The target is the nucleoid-associated protein BWX54_00599, from the PVC group.

Target sequence: MANFMKMMKQAADMQKNMAKAQEALAALELEHSAGGGAVRVTITGDGNITAIRLDPALVQGGDVEMLEDLLLTAVRGAQDQARETAATEMKKLTAGLNLPPGFGL

Starting antibody Fv, numbered sequentially along each chain: VH: EVQLVQSGAEVKKPGASVKVSCKASGYTFTSLPMHWVRQAPGQGLEWIGGILPYDGKAFYRRKFQGRVTMTADTSTSTVYMELSSLRSEDTAVYYCARDYMRRRKLKVYWGQGTLVTVSS VL: DVQVTQSPSSLSASVGDRVTITCRSSQSNSKKIRSKQISWYLHKPGKAPQLLIYEASKRASGVPDRFSGSGSGTDFTLTISSLQPEDFATYYCQQDEYRKWTFGQGTKVEIK

Co-folded model of the target and the binder:
């Protein structure tokens, strides 16, 4: 009985901490760039893109393939950064928990 | 085919200036920065600064501010790095380098290097 | 200014060894968290530096798959899974941040 109630308390605390972590992630500003800063993408920790900035030189140069490559690189990199940041926060929240195998999956 | 061709080796006395050129071919010259990097004998790679040819705006490592000037000539697709008030520790091979992205693959093109020797 | 620190400064290894080089980047005084654009270069005397890895983990074109990069945040690694005779060189990590480059001090890999 005591071990089961302890696990239920840990699960409830984890749920509260996950809600707080999600709120904190949404408030984070992350930036990823490509082409030495020619393309810069801002994304929140929960994965919402909030800005894309381009150097005028990249646009005026007329190399559309390079522009598309750099844009895709910066967008994908920003998304990866947000995913990695969120995963790191989840690992911190689950550190030290004594959960049964597969419980937190 | 992208190529960066630098000017030839220079021998200078302390207190003089040196101006190294880097001519680019085979890509859009103005869209991305050209960087300058040096390596002194027995030392690691050291970034000096870079210039965006589109607007002529240069960015220098703080260590070199006041002694370095970078310029671009878009009509000849050439960038220049001038280093003034030379000292013996400025003896190095100087490289120009540039990023180029195609099909989401990064390539960095390097010039062949220019040896600058500062001796009395 | 950003500081980039490599470890070790030098190492000796035999052909076939696994080699690991680490790179630590200082945090900037910025409110926005910027991903670190880490590249790894191979440099031999008399030749221009050769790009091996960019964006921390992406292998440049033509680079053998024995070279791999990993890491995030402030800590990054270059791994050579099976050292070859042509791999003796000095290796540099490099951080790219908005038109500025910062090189680590280098790691010399000597083949026994």
């Amino acid at each position: 009985m005591a071990n089961f109630m302890k696990m239920m308390k840990q699960a409830a605390d984890m749920q509260k901490n996950m809600a707080k972590a999600q709120e904190a992630l949404a408030a984070l500003e992350l930036e990823h760039s490509a082409g030495g800063g020619a393309v810069r993408v801002t994304i929140t920790g929960d994965g919402n893109i909030t800005a894309i900035r381009l150097d005028p030189a990249l646009v005026q140069g007329g190399d559309v393939e390079m522009l598309e490559d750099l844009l895709l690189t910066a967008v994908r990199g920003a998304q990866d950064q947000a995913r990695e940041t969120a995963a790191t926060e989840m690992k911190k929240l689950t550190a030290g928990l004594n959960l049964p195998p597969g419980f937190g999956l | 085919e992208v190529q960066l061709v630098q000017s030839g080796a220079e021998v200078k006395k302390p207190g003089a200036s040196v101006k190294v050129s880097c001519k680019a071919s085979g890509y859009t010259f103005t869209s991305l920065p050209m960087h300058w990097v040096r390596q002194a004998p027995g030392q690691g790679l050291e970034w000096i600064g870079g210039i965006l040819p589109y607007d002529g705006k240069a960015f220098y490592r703080r260590k070199f501010q006041g002694r370095v000037t970078m310029t671009a000539d878009t009509s000849t697709s050439t960038v220049y790095m001038e280093l003034s008030s030379l000292r013996s520790e400025d003896t190095a091979v100087y490289y120009c380098a540039r990023d180029y992205m195609r099909r989401r693959k990064l390539k960095v093109y390097w010039g062949q290097g220019t040896l600058v020797t500062v001796s009395s | 200014d950003v500081q980039v620190t490599q470890s070790p400064s030098s190492l000796s290894a035999s052909v076939g060894d696994r080699v690991t080089i680490t790179c630590r980047s200082s945090q900037s005084n910025s409110k926005k968290i910027r991903s670190k654009q880490i590249s790894w270069y191979l440099h031999k005397p008399g030749k221009a530096p050769q790009l091996l890895i960019y964006e921390a983990s992406k292998r440049a074109s033509g680079v053998p798959d024995r070279f791999s990069g990993s890491g995030s945040g402030t800590d990054f690694t270059l791994t050579i899974s099976s050292l070859q005779p042509e791999d003796f060189a000095t290796y540099y990590c490099q951080q790219d941040e908005y038109r500025k480059w910062t090189f680590g001090q280098g790691t010399k890999v000597e083949i026994k």

Every structure and effect on binding described here is a computed estimate, presumably reasonable but never measured.

What does VL Glu55→Ser, in CDR-L2, do to the starting design?

Prediction: Predicted binding is essentially unchanged. The glutamate only grazes target His32 and Thr73, and the shorter serine makes no lasting contact, so there seems to be little to lose. The starting design is retained.

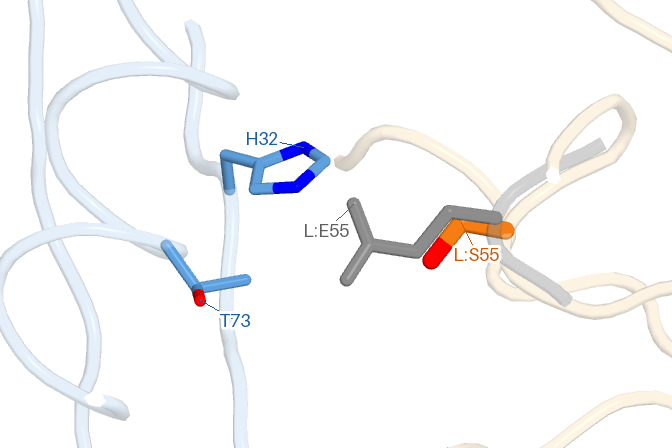
VL Glu55→Ser is shown with the old side chain in gray, the new one in orange, and target His32 and Thr73 in blue. These views use one predicted model apiece and draw its polar contacts as dashes; the text follows the consensus of the predictions, so the two can differ.

How does a small polar residue fare in CDR-H1, with VH Leu32→Ser?

Prediction: This mutant is a poorer predicted binder. The leucine rests against target Gly35 and Met66, whereas the serine mutant cannot be placed reliably on the target. Its contacts are therefore unknown, but a loss of nonpolar packing is a plausible cause. Leucine stays.

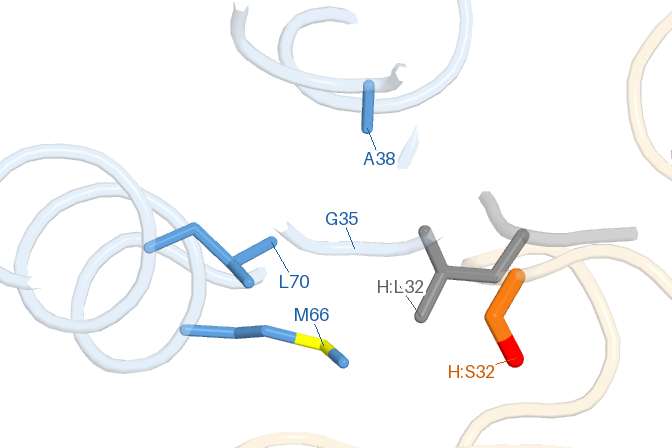
VH Leu32→Ser is shown with target Gly35, Ala38, Met66 and Leu70.

What about a large hydrophobic residue at the same position, VH Leu32→Phe?

Prediction: The substitution is predicted to destabilize the complex severely. Again no trustworthy binding arrangement emerges. Hydrophobicity alone is evidently not enough: a broad, rigid ring may not fit where the branched leucine meets target Gly35 and Met66. The mutant is dropped.

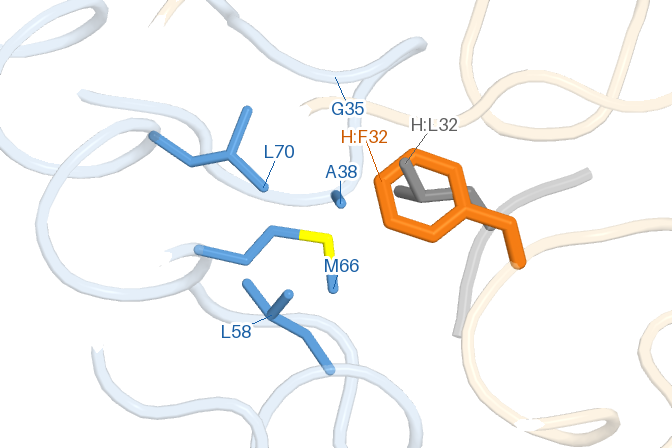
VH Leu32→Phe appears among target Gly35, Ala38, Leu58, Met66 and Leu70.

How does a ring bearing a hydroxyl, VH Leu32→Tyr, compare with leucine?

Prediction: Predicted affinity is lower, though the drop is smaller than with phenylalanine. The position of the binder is once more uncertain, so contacts cannot explain the difference between the rings. With both smaller and larger replacements disfavored, the site probably selects for the size and shape of leucine, which is kept.

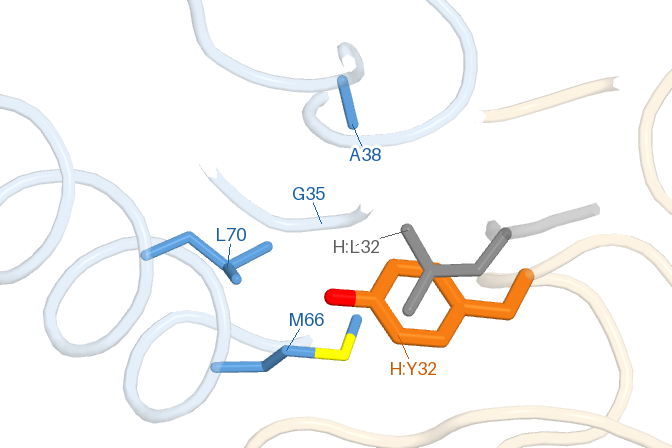
VH Leu32→Tyr is drawn with target Gly35, Ala38, Met66 and Leu70.

What happens when CDR-L1 exchanges a charge for a hydrophobic side chain, with VL Lys32→Ile?

Prediction: Predicted binding is improved. The lysine lies against target Glu29 and Glu31, forming a salt bridge with the latter and a hydrogen bond with target Thr42. Isoleucine keeps only the packing against Glu29, and VH Met101 also loses touch with target Thr73, so the contacts do not explain the gain. One possibility is that a β-branched residue favors the extended backbone with which neighboring VL Ile33 pairs with the target's strand. This mutant becomes the best design so far.

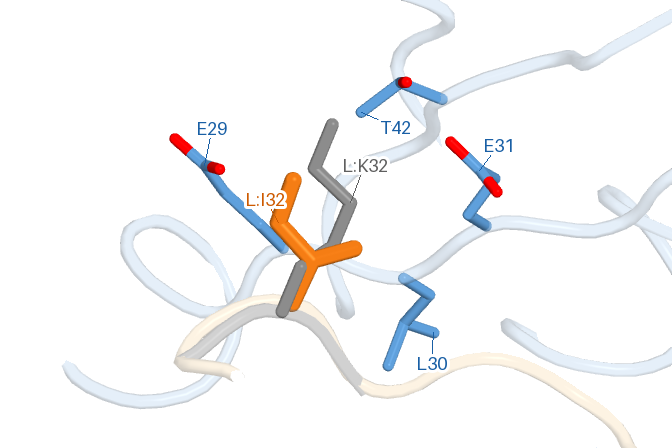
VL Lys32→Ile is shown beside target Glu29, Leu30, Glu31 and Thr42.

With that substitution in place, what is the effect of VH Arg104→Asn in CDR-H3?

Prediction: The change is computed to be neutral. Arginine leans on target Leu72 but sits near the like charge of target Arg76. Asparagine gives up the packing, removes that charge and hydrogen-bonds to target Thr73. These effects may roughly cancel, and the substitution is not carried forward.

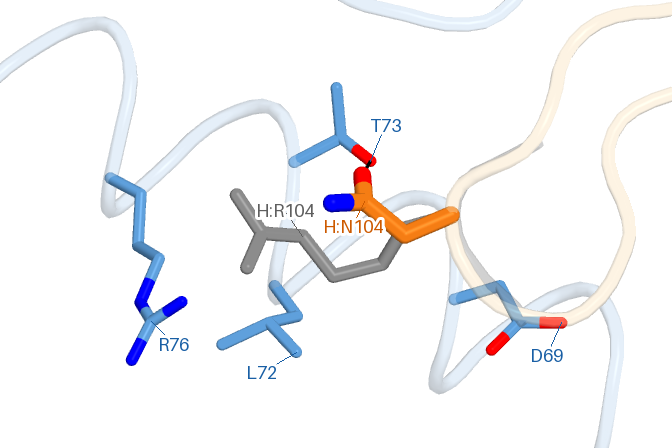
VH Arg104→Asn appears with target Asp69, Leu72, Thr73 and Arg76.

Does removing a hydroxyl from CDR-H2, with VH Tyr54→Phe, matter?

Prediction: Predicted affinity stays about the same. Tyrosine touches target Ala57 and Gln60, while phenylalanine touches target Gln60 and Gly61. Either ring finds a surface here, and the hydroxyl has no hydrogen bond to the target to lose. Tyrosine remains.

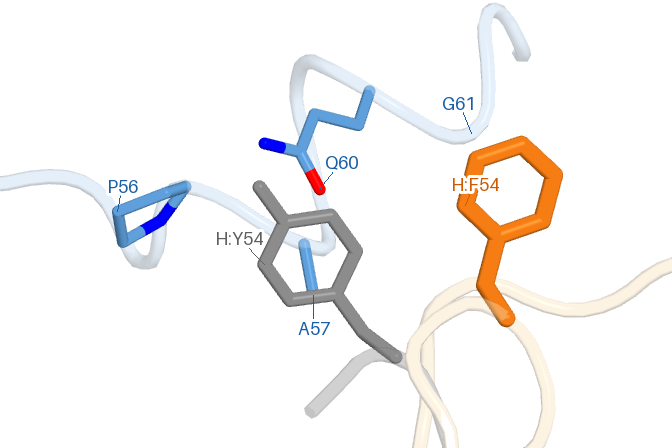
VH Tyr54→Phe is drawn with target Pro56, Ala57, Gln60 and Gly61.

What follows from VL Arg99→Tyr, in CDR-L3?

Prediction: The substitution is predicted to stabilize the complex. Arginine forms a salt bridge with target Asp55 and a backbone-to-backbone hydrogen bond with target Gly36. Tyrosine preserves the backbone bond, hydrogen-bonds to Asp55, and lies against target Gly36, Gly37, Ala38 and Asp55. Glycines leave their backbone exposed, which probably suits a flat ring.

Elsewhere, VH Thr30 meets target Met66, VH Ser31 bonds to the backbone of target Leu58, and VH Tyr54 trades target Ala57 for Gly61. This mutant is now the best design so far.

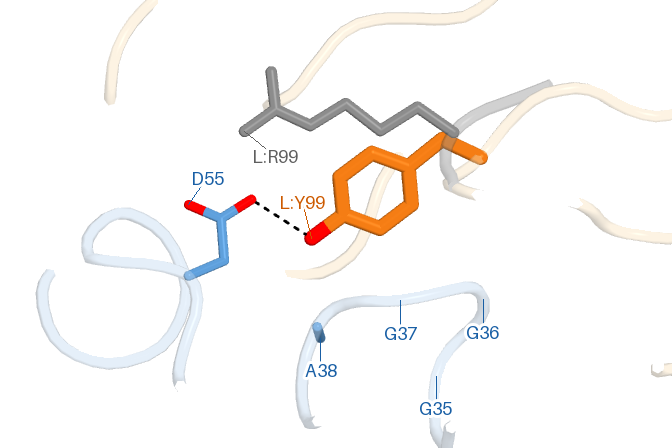
VL Arg99→Tyr is shown with target Gly35, Gly36, Gly37, Ala38 and Asp55.

How does CDR-L1 respond to a shorter side chain, VL Ile33→Val?

Prediction: The mutant is an equally good predicted binder, or nearly so. Both residues pair their backbone with target Glu29 and Glu31, make a backbone hydrogen bond to target Gln81, and nestle against target Leu30. Much of this work is done by the main chain, which may be why one carbon matters little. Isoleucine is retained.

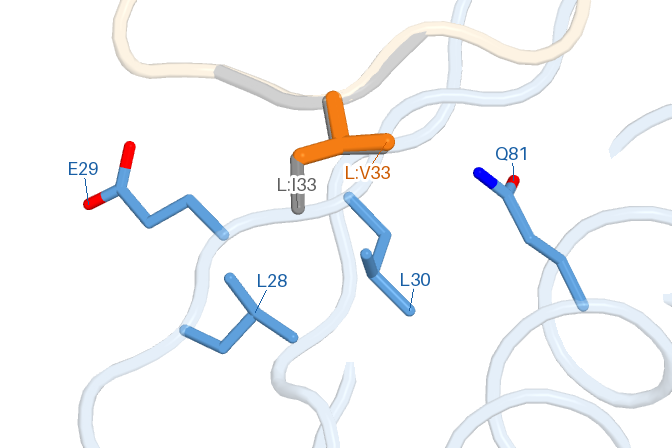
VL Ile33→Val appears beside target Leu28, Glu29, Leu30 and Gln81.

What if VL Gln37→Ile in CDR-L1 is combined with VL Glu55→Gln in CDR-L2?

Prediction: Predicted affinity is higher. Beforehand, VL Gln37 hydrogen-bonds to the backbone of target Ser33, and VL Glu55 hardly reaches the target. Afterward, VL Ile37 presses against target His32, while VL Gln55 takes over the Ser33 bond, hydrogen-bonds to His32 and contacts target Thr73.

The backbones of VH Arg103 and Arg104 gain bonds to target Glu65 and Asp69, respectively, and VL Ser35 gains one to target Gln81, although VL Tyr99 stops packing against target Asp55. The new residues appear to divide the nonpolar and polar work, but neither can be credited alone. Both enter the best design so far.

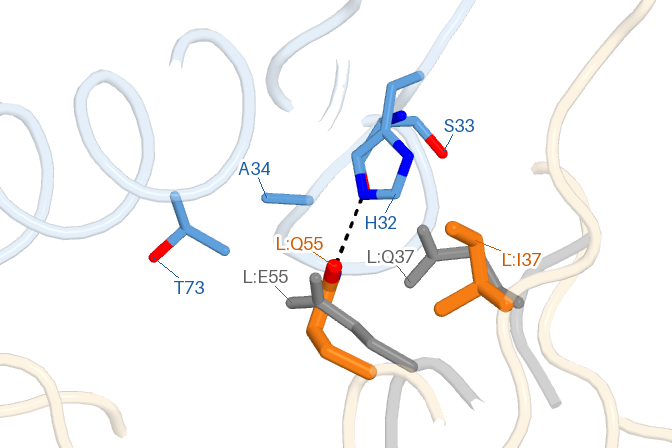
VL Gln37→Ile and VL Glu55→Gln are shown with target His32, Ser33, Ala34 and Thr73.

What comes of pairing VH Arg103→His in CDR-H3 with VL Lys58→Arg in CDR-L2?

Prediction: Predicted binding hardly moves. VH residue 103 bonds to target Glu65 and Asp69 through its backbone, which histidine also supplies. VL Arg58 settles against target Thr73, which the lysine only brushes, but the pair brings no net benefit and is set aside.

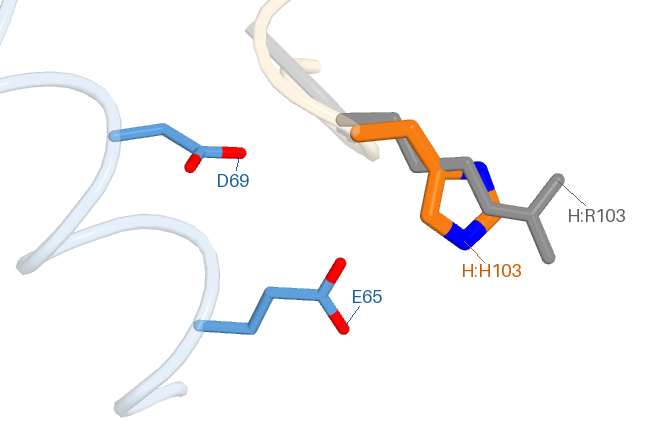
VH Arg103→His is drawn with target Glu65 and Asp69.

How does an arginine-to-tyrosine exchange play out in CDR-H3, with VH Arg102→Tyr?

Prediction: It is computed to be strongly unfavorable. The arginine forms salt bridges with target Asp63 and Glu65 and lies along the latter. With tyrosine the binder shifts, the ring meets target Leu30 instead, and VH Arg103 loses its backbone bond to target Glu65. A positive charge at this acidic patch likely helps hold the binder in position, a role that a neutral ring cannot fill. Arginine stays.

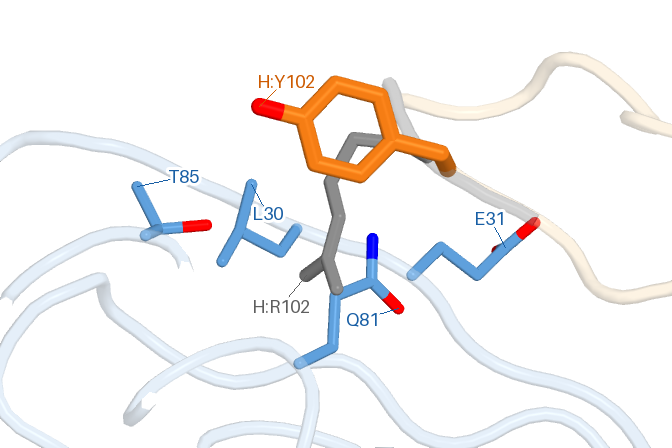
VH Arg102→Tyr is shown with target Leu30, Glu31, Gln81 and Thr85, with the old binder superimposed on the new pose.

Does VL Glu97→Phe, in CDR-L3, make a difference?

Prediction: Predicted affinity is about level with that of the best design so far. Both side chains are in only marginal contact with target Gly36. VL Tyr99 regains its packing against target Asp55, while VH Arg103 loses its backbone bond to target Glu65. The substitution is not adopted.

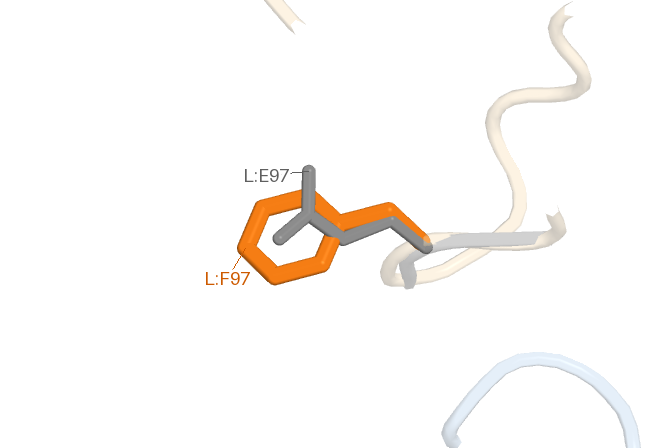
VL Glu97→Phe is shown with no target residue near enough to draw.

And what of a flexible nonpolar residue there, VL Glu97→Met?

Prediction: This substitution is also computed to be neutral. Like glutamate, methionine merely skims target Gly36. Acidic, aromatic and flexible nonpolar residues all fare alike, suggesting that this side chain lies largely outside the interface. Glutamate is kept.

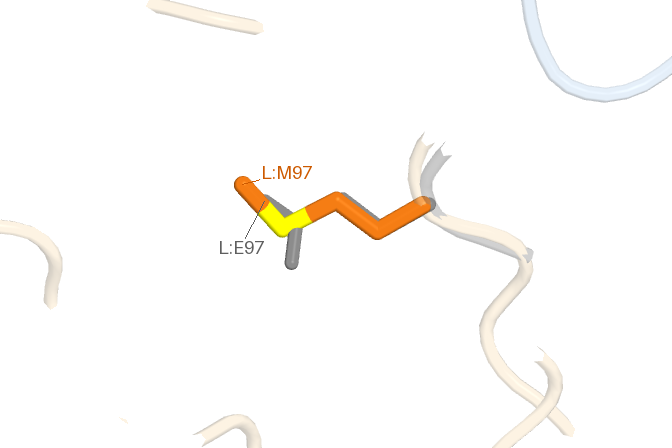
VL Glu97→Met appears without target residues, as none lies close enough.

What is the joint effect of VH Thr30→Glu in CDR-H1 and VL Tyr99→Asn in CDR-L3?

Prediction: Together they leave predicted binding about unchanged. VH Glu30 gives up the threonine's contact with target Met66 and scarcely reaches target Ala57. VL Asn99 loses the tyrosine's contacts with target Ala38 and Asp55, but keeps the packing and backbone pairing with target Gly36 and adds a side-chain bond to that backbone.

Meanwhile, VH Tyr54 gains contact with target Pro56, and VL Tyr98 loses its backbone bond to target Gly36. Asparagine may offer another way to hold the glycine loop, though the paired substitution obscures its own effect. Neither is carried forward.

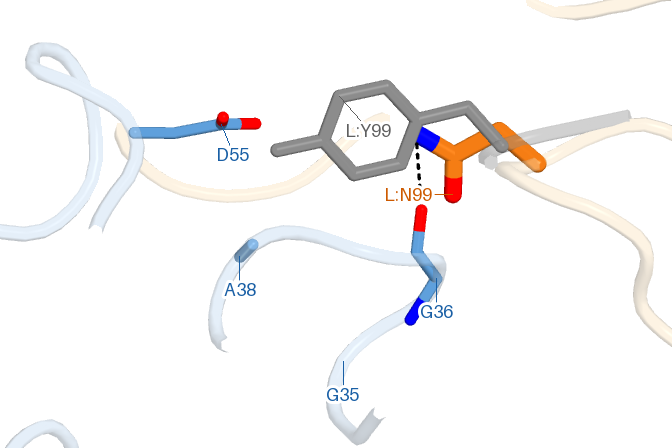
VL Tyr99→Asn is drawn with target Gly35, Gly36, Ala38 and Asp55.

How does lysine compare with arginine, in a mutant carrying VH Arg104→Lys in CDR-H3 and VL Arg34→Lys in CDR-L1?

Prediction: The mutant is a comparable predicted binder. VH Lys104 reproduces the backbone bond to target Asp69 and the packing against target Leu72. VL Lys34 still touches target Glu31 but loses the salt bridge, while VL Ile32 and Tyr99 gain packing against target Leu30 and Asp55, respectively. That bridge may be minor, or its loss may be offset. Both arginines remain.

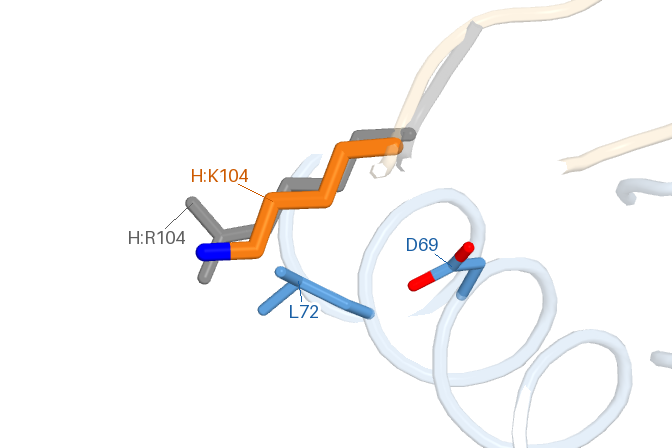
VH Arg104→Lys is shown beside target Asp69 and Leu72.

What does VH Thr30→Val, which swaps a hydroxyl for a methyl group in CDR-H1, do?

Prediction: It is predicted neither to stabilize nor to destabilize the complex appreciably. Valine loses the threonine's packing against target Met66 and makes only glancing contact with target Ala57 and Gly61. That packing therefore seems to contribute little, and threonine is retained.

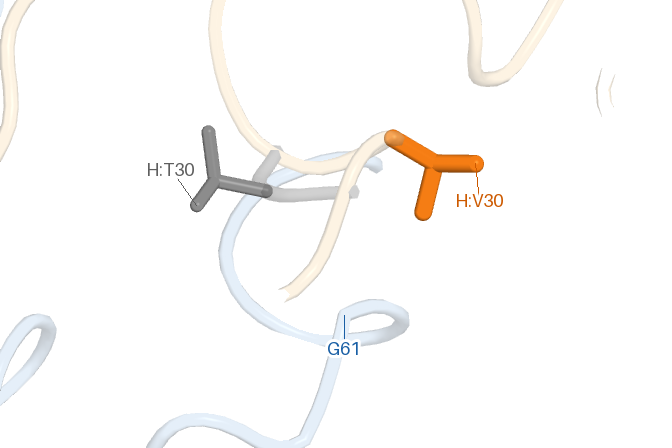
VH Thr30→Val is shown with target Gly61, with the old binder overlaid on the new pose.

The best design overall carries VL Lys32→Ile, Gln37→Ile, Glu55→Gln and Arg99→Tyr, with VH unchanged. It is a far better predicted binder than the start, and its interface is modelled with confidence.

Final sequence: VH: EVQLVQSGAEVKKPGASVKVSCKASGYTFTSLPMHWVRQAPGQGLEWIGGILPYDGKAFYRRKFQGRVTMTADTSTSTVYMELSSLRSEDTAVYYCARDYMRRRKLKVYWGQGTLVTVSS VL: DVQVTQSPSSLSASVGDRVTITCRSSQSNSKIIRSKIISWYLHKPGKAPQLLIYQASKRASGVPDRFSGSGSGTDFTLTISSLQPEDFATYYCQQDEYYKWTFGQGTKVEIK

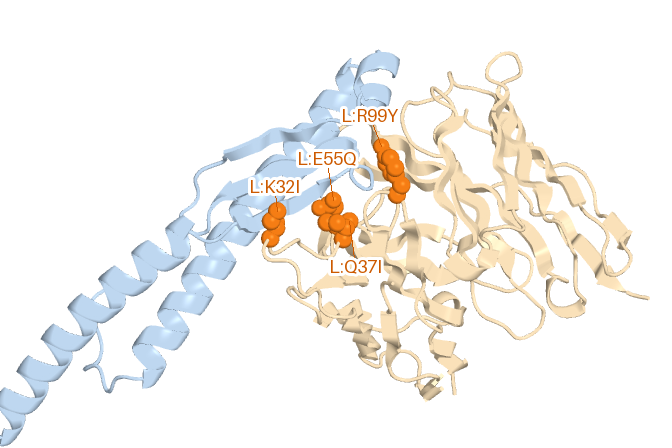
The whole final complex is shown with the target in pale blue, the binder in pale orange, and side chains that differ from the start as orange spheres.

On the target's helical surface, the predictions favor a medium-sized aliphatic residue at VH 32, where leucine fits against target Met66, Leu70 and nearby Gly35. They also favor a positive charge at VH 102, where arginine pairs with target Asp63 and Glu65. VH Met101 adds packing, while VH 103 and 104 hydrogen-bond through their backbones and tolerate the replacements tried.

Along the target's strand, the predictions favor keeping the backbone pairing of VL 33 and 35 with target Glu29 and Glu31, supported by isoleucine at VL 32 and isoleucine or valine at VL 33. Around target His32, they favor nonpolar VL Ile37 together with hydrogen-bonding VL Gln55. At the glycine loop, they prefer tyrosine to arginine at VL 99, probably because it covers the loop while still bonding to target Asp55, and asparagine may also serve.

The changes to avoid, on these predictions, are serine or an aromatic ring at VH 32 and trading the charge at VH 102 for a ring. Little is expected from varying VH 30 or VL 97. Salt bridges are best judged individually, since replacing VH Arg102 sharply reduces predicted binding, whereas the favored substitutions at VL 32 and VL 99 each give one up.